Nanobody substitutions against Myxococcia CyaY

The site on CyaY, an iron-sulfur cluster assembly protein from Myxococcia, posed a problem of mixed chemistry. Its β-strands placed valines and a tryptophan among amides, histidines and arginines, with a charged loop to one side. A binder had to cover the nonpolar groups without stranding their polar neighbors. All structures here were computed, and every verdict on binding is a prediction from a modeled interface, not a measurement.

Target sequence: MAASKYRERARQTMTAIVSAFDDVDADDVDVEEAGDVIHLRFRGGSRCVINTQSPVEQIWLAGEGRGWHFSYDETHGKWVSDKDSDEELFAVIARITKNAVSIDLTF

Starting nanobody: QVQLQESGGGLVQAGGSLRLSCVASGRIFGINDAVWFRQAPGKERKFVAAIIDGGTKYAESVKGRFTISRDNAKNTVHLQMNSLKPEDTAVYYCHSFIYSLADVYWGKGTQVTVSS

Predicted starting complex, target first:
Amino acid sequence: MAASKYRERARQTMTAIVSAFDDVDADDVDVEEAGDVIHLRFRGGSRCVINTQSPVEQIWLAGEGRGWHFSYDETHGKWVSDKDSDEELFAVIARITKNAVSIDLTF
Amino acid sequence: QVQLQESGGGLVQAGGSLRLSCVASGRIFGINDAVWFRQAPGKERKFVAAIIDGGTKYAESVKGRFTISRDNAKNTVHLQMNSLKPEDTAVYYCHSFIYSLADVYWGKGTQVTVSS
Repeated sequence: MAASKYRERARQTMTAIVSAFDDVDADDVDVEEAGDVIHLRFRGGSRCVINTQSPVEQIWLAGEGRGWHFSYDETHGKWVSDKDSDEELFAVIARITKNAVSIDLTF
Repeated sequence: QVQLQESGGGLVQAGGSLRLSCVASGRIFGINDAVWFRQAPGKERKFVAAIIDGGTKYAESVKGRFTISRDNAKNTVHLQMNSLKPEDTAVYYCHSFIYSLADVYWGKGTQVTVSS
């Protein structure tokens, strides 16, 4: 029951991440989705990776030399970092993208 | 170029122990997050253990018998497997998140065979 809810939410979330870049020039951000992984490659050489982790029901993200482990907050309908509940998954991606290529993402 | 290589598998009698290692080669500053999975013949890959900054997690079937650990001076993750049972027989795979590279990696697997 919980595992199937996680899978559907994670799938929807990964789709939303890729879709946020639909109108972004590939020369600014190259987006590659393969299975459970999204790679973002920014102009200038920096990168961000997002990966679903079903066994712990999380989404893991690495970027800017750091890592985040997001769990779904049922009450607020958001993926929040296990170390800082003020850090939400889409906001972190938007911040990394803004820092790397000065593009404002809308999810 | 980063590669993960598992080692330490082999044939062992039930009740025995093995220690698996997963070593990352290349220019990195440690393995940050790691997961061990296993896959028995004809079955789906299953979670065994994970290690992250916030701690460790284990599949119920291995709790108390297996211990995951990390030695980032050597870019290595270990799985100590004690009190092995025939049902632990599988290929064991290391899956790693390396923050400095913003990427994920899989090893090629190492065979563990536990005879009764």

Residues are numbered sequentially along each chain, not by an antibody scheme. In the starting model, the binder's CDR3 lay across the target's strands, CDR1 and CDR2 met target Trp60 and His69, and framework phenylalanines rested on target Pro55. Each variant was made from, and compared with, the best design so far, called the parent.

1. I52L in CDR2 and Y99E in CDR3 were together predicted to impair binding severely. In the parent, binder Ile52 lay against target Trp60 and His69, while binder Tyr99 covered target Arg66 and Gly67 and hydrogen-bonded to His69. The variant could not be placed reliably on the target, so its contacts were unknown. Glutamate lacks the flat ring of tyrosine and leucine branches differently from isoleucine, but neither substitution could be singled out.

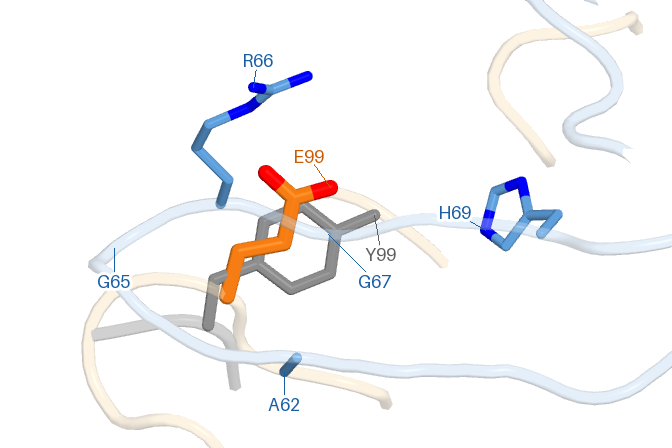
Binder substitution Y99E near target Arg66, Gly67 and His69, with the old side chain gray, the new one orange and target residues blue. These views use one predicted model apiece and draw its polar contacts as dashes; the text counts only contacts that most of the models share.

2. The variant carrying D53V in CDR2 and L101F in CDR3 was expected to be a weaker binder. Binder Asp53 had formed a salt bridge with target Lys83, which the uncharged valine only grazed. Binder Phe101 kept the backbone hydrogen bond that leucine had made to target Arg47, and binder Phe97 lost contact with target Asn51. With both substitutions present, the cost could not be assigned to either.

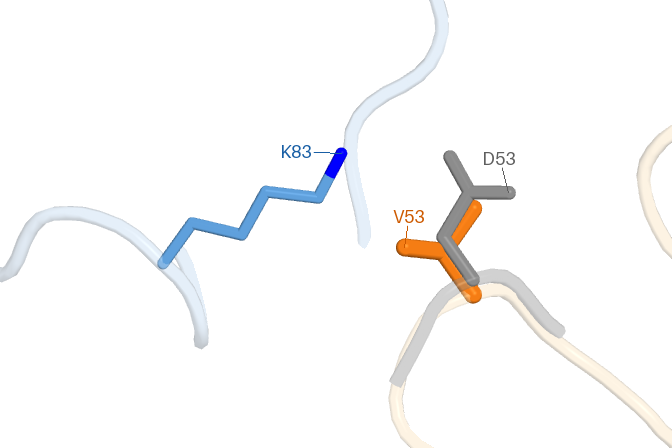
Binder substitution D53V beside target Lys83.

3. Y99F alone was predicted to impair binding. The binder's ring still rested on target Arg66 and Gly67, but without a hydroxyl it no longer hydrogen-bonded to His69. Binder Phe97 again left target Asn51, and new packing of binder Asp53 on target Lys83 and binder Ala102 on target Ala62 did not compensate. The hydroxyl was the only group removed, which suggested that its bond to the histidine mattered.

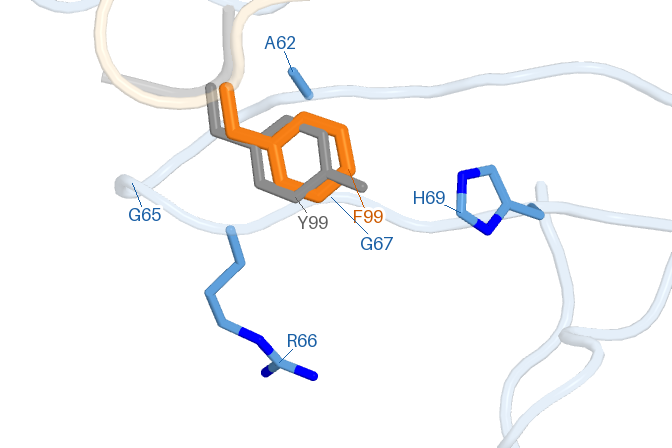
Binder substitution Y99F with target Arg66, Gly67 and His69.

4. Combining H95L and Y99S, both in CDR3, gave what was expected to be a much weaker binder. Binder His95 had hydrogen-bonded to target Asn51 and Gln53, which a leucine side chain cannot do. Serine kept a hydroxyl at binder position 99 but was probably too short to stand in for tyrosine at target His69. No dependable bound arrangement emerged, so these remained chemical guesses.

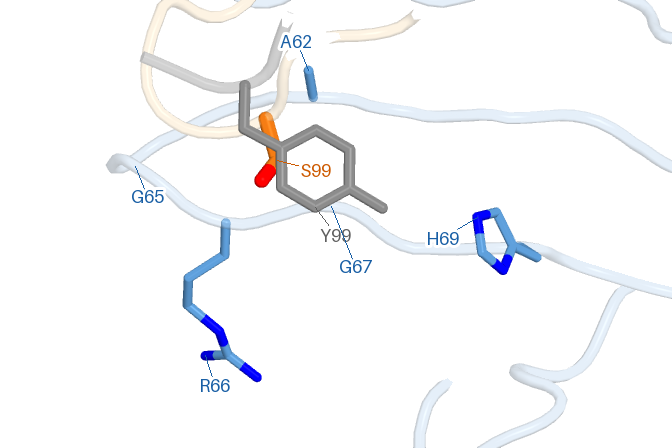
Binder substitution Y99S near target Arg66, Gly67 and His69.

5. D53Q was predicted to leave binding about unchanged, and the parent was kept. The binder's glutamine gave up the salt bridge and only brushed target Lys83 and His69, while binder Ala102 gained contact with target Cys48. The charge pair thus seemed dispensable, perhaps because water competes for such groups on a loop. Its loss alone was therefore an unlikely explanation for variant 2.

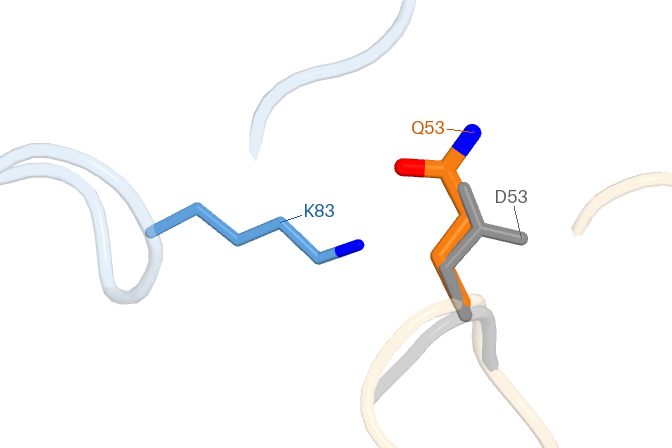
Binder substitution D53Q beside target Lys83.

6. F97M, in CDR3, was predicted to improve binding. Binder Phe97 had sat in the middle of the site against target Val49, Asn51, Trp60, Leu61 and Ala62. Methionine kept the nonpolar partners and dropped only Asn51. A slimmer, flexible side chain may have fitted this patch more comfortably than a rigid ring, although the contacts showed no direct gain. This variant became the parent.

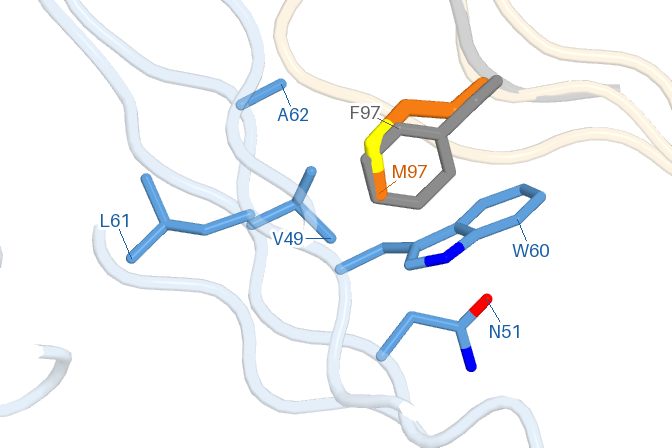
Binder substitution F97M among target Val49, Asn51, Trp60, Leu61 and Ala62.

7. With I52K and A102P, the variant was expected to bind about as well as the parent, which stayed in place. Binder Lys52 preserved the packing on target Trp60 and His69 and added a salt bridge to Asp82. In CDR3, binder Ala102 had touched target Arg47, and proline also reached Cys48, Val49 and Ala62. Binder Tyr99 gained target Ala62, but binder Met97 lost target Val49 and Leu61. Gains and losses may have cancelled, and the separate effect of each substitution was unknown.

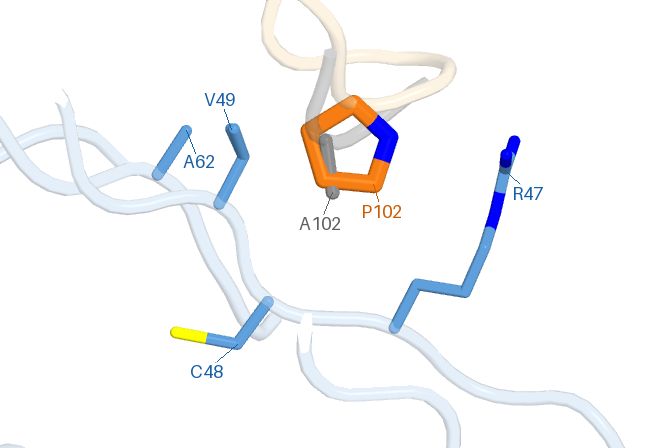
Binder substitution A102P with target Arg47, Cys48, Val49 and Ala62.

8. A102I was predicted to impair binding sharply. The binder's isoleucine spread beyond target Arg47 to Cys48, Val49, Ala62 and Gly63, while binder Met97 lost target Val49. The proline variant had shifted similarly without a net penalty, so these contacts did not explain the size of the drop. Possibly the branched side chain crowded the strands where a compact one could be accommodated.

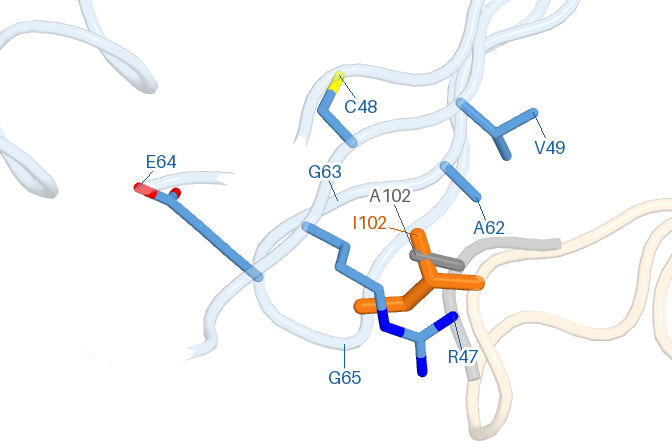
Binder substitution A102I with target Arg47, Cys48, Val49, Ala62 and Gly63.

9. A weaker binder was expected from V104M, in CDR3. Binder Val104 had contacted target Val37 and Asn51, whereas methionine retained only Asn51. Binder His95 also lost its hydrogen bond to target Asn51, and binder Met97 came away from target Val49. The longer side chain apparently disturbed its neighbors while giving up a nonpolar contact that suited the short valine.

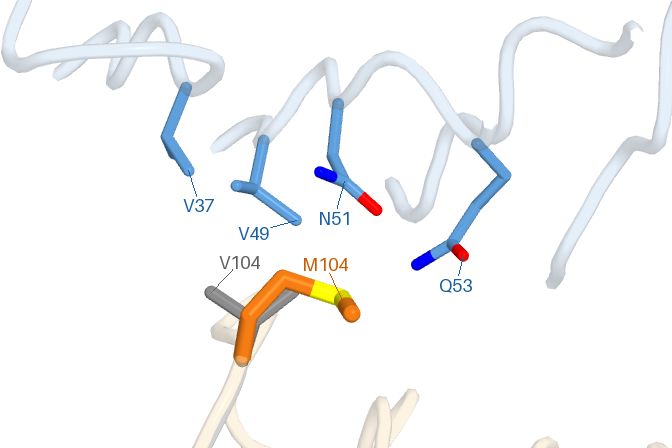
Binder substitution V104M near target Val37, Val49 and Asn51.

10. I52T and G54T, both in CDR2, were together predicted to improve binding. Binder Thr52, branched like isoleucine, kept the packing on target Trp60 and His69. Binder Gly54 had made no lasting contact, but Thr54 hydrogen-bonded to target Asp82 and lay against both Asp82 and Lys83. A short hydroxyl-bearing side chain plausibly suited this charged loop, though neither substitution was tested alone. Both were carried forward in the new parent.

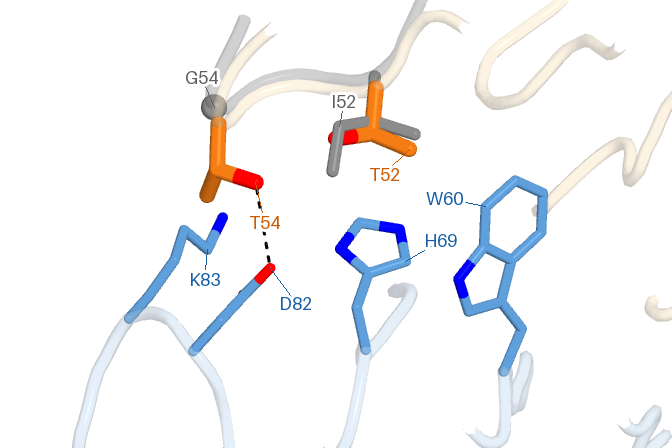
Binder substitutions I52T and G54T with target Trp60, His69, Asp82 and Lys83.

11. The H95W variant was expected to be a stronger binder. The binder's histidine had hydrogen-bonded to target Asn51 and Gln53, and tryptophan instead packed against Asn51 and Trp60. Binder Val104 moved from target Asn51 to Val49, binder Ala102 gained target Cys48, and binder Phe37 left target Pro55. Covering the target's tryptophan with a broad ring was apparently worth more than the polar bonds surrendered. This variant became the parent.

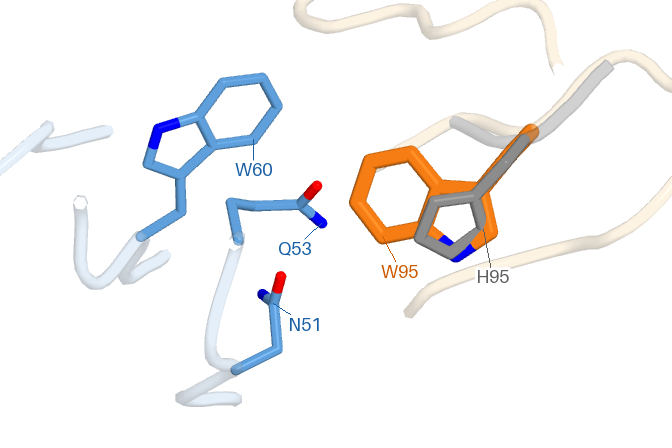
Binder substitution H95W with target Asn51, Gln53 and Trp60.

12. W95N was predicted to impair binding. The binder's asparagine restored a hydrogen bond to target Gln53 but lost the ring's packing on Asn51 and Trp60. Binder Lys57 gained a hydrogen bond to the backbone of target Pro55, and binder Val104 exchanged target Val37 for Asn51. The added polar bonds did not make up the difference, supporting the inference that position 95 benefited from aromatic surface.

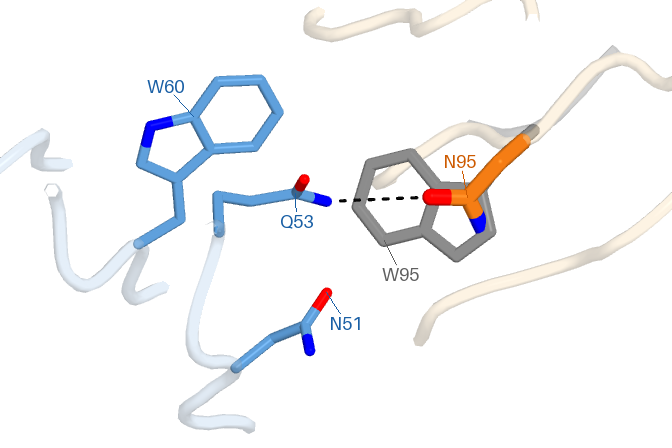
Binder substitution W95N with target Asn51, Gln53 and Trp60.

13. For D33G in CDR1 with A50M in CDR2, the prediction was a large impairment of binding. Binder Asp33 had lain against target Trp60 and His69 and hydrogen-bonded to the histidine, whereas glycine barely reached Trp60. Binder Ala50 had only skimmed target Trp60, but methionine pressed on both Val56 and Trp60, and binder Trp95 gained target Gln53. Losing the aspartate was a plausible cause, although crowding by methionine could not be excluded.

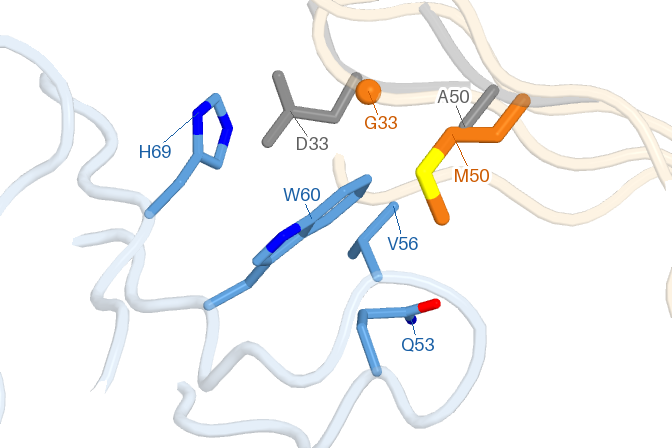
Binder substitutions D33G and A50M with target Val56, Trp60 and His69.

14. Pairing W95S with M97W was expected to produce a far weaker binder. Binder Ser95 made no steady contact in place of the packing on target Asn51 and Trp60. Binder Trp97 touched all of methionine's partners plus target Asn51, as the earlier phenylalanine had. Packing was also lost between binder Asp53 and target Lys83, binder Ala102 and target Cys48, and binder Val104 and target Val49. Moving the large ring along CDR3 may have left a gap at one position and excess bulk at the other, but the effects were not separated.

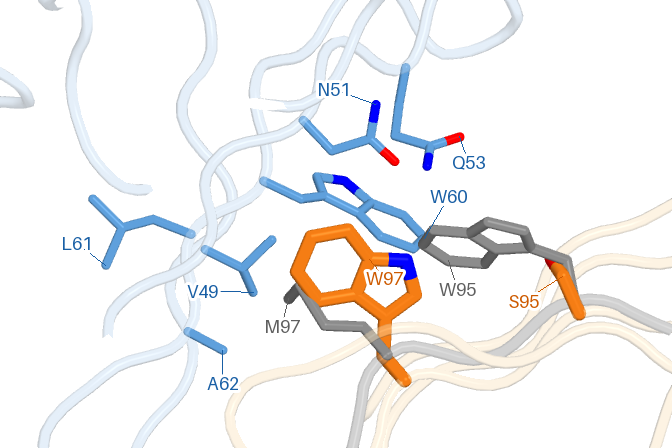
Binder substitutions W95S and M97W with target Val49, Asn51, Trp60, Leu61 and Ala62.

15. A50L was predicted to make little difference to binding and was not carried forward. Where binder Ala50 had skimmed target Trp60, leucine packed on Val56. Binder Lys57 gained a hydrogen bond to the backbone of target Pro55, while binder Thr54 lost packing on target Asp82 and binder Ala102 left target Cys48. Tolerance of a larger residue here pointed toward D33G as the main problem in variant 13, without proving it.

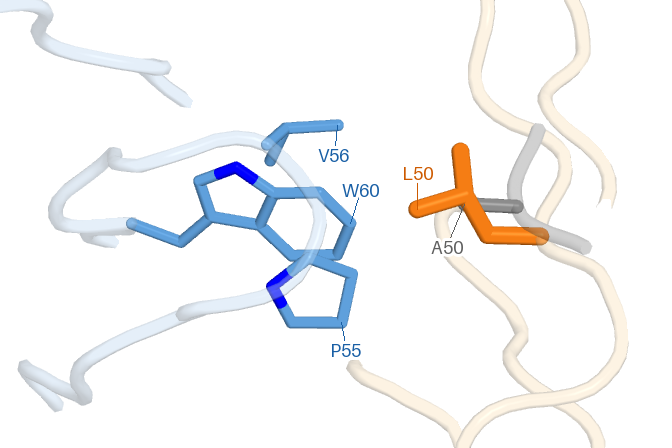
Binder substitution A50L near target Pro55, Val56 and Trp60.

16. A102F was predicted to impair binding. The binder's phenylalanine kept target Arg47 but traded Cys48 for Gly63. Although binder Tyr99 gained target Ala62, binder Asp103 lost its salt bridge to target Arg47, binder Met97 left target Leu61, and binder Val104 left target Val37. As with isoleucine, bulk at this position seemed to unsettle the surrounding CDR3 residues.

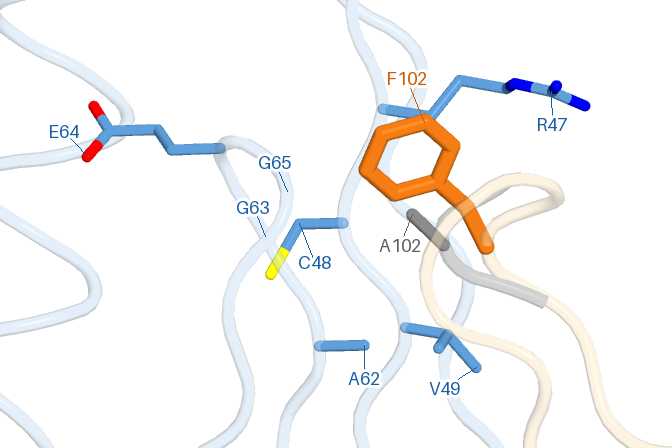
Binder substitution A102F with target Arg47, Cys48 and Gly63.

The best design overall was variant 11, which carried I52T, G54T, H95W and F97M. It had a confidently modeled interface and was expected to be a much stronger binder than the starting nanobody.

Final nanobody: QVQLQESGGGLVQAGGSLRLSCVASGRIFGINDAVWFRQAPGKERKFVAAITDTGTKYAESVKGRFTISRDNAKNTVHLQMNSLKPEDTAVYYCWSMIYSLADVYWGKGTQVTVSS

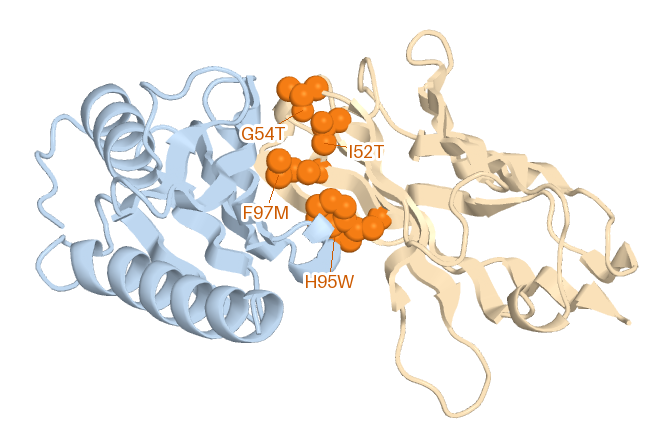
The final complex, with the target pale blue, the binder pale orange and side chains that differ from the start shown as orange spheres.

The predictions favored a binder that covered the target's strands around Trp60, with a broad aromatic residue at binder position 95 and a flexible nonpolar one at 97. They favored tyrosine at binder position 99, hydrogen-bonded to target His69, and less certainly aspartate at 33, bonded to the same histidine. Threonines at binder positions 52 and 54 were favored as a pair, spanning from target Trp60 to the Asp82 and Lys83 loop. Binder Asp103 held target His39 and Arg47 in the final model but was never varied, while positions 50 and 53 tolerated leucine and glutamine, respectively.

The predictions also favored compact side chains at binder positions 102 and 104, and argued against isoleucine or phenylalanine at 102, methionine at 104, a small polar residue at 95, and removal of the Tyr99 hydroxyl. Fit appeared to matter more than reach, since touching additional target residues often brought no predicted benefit.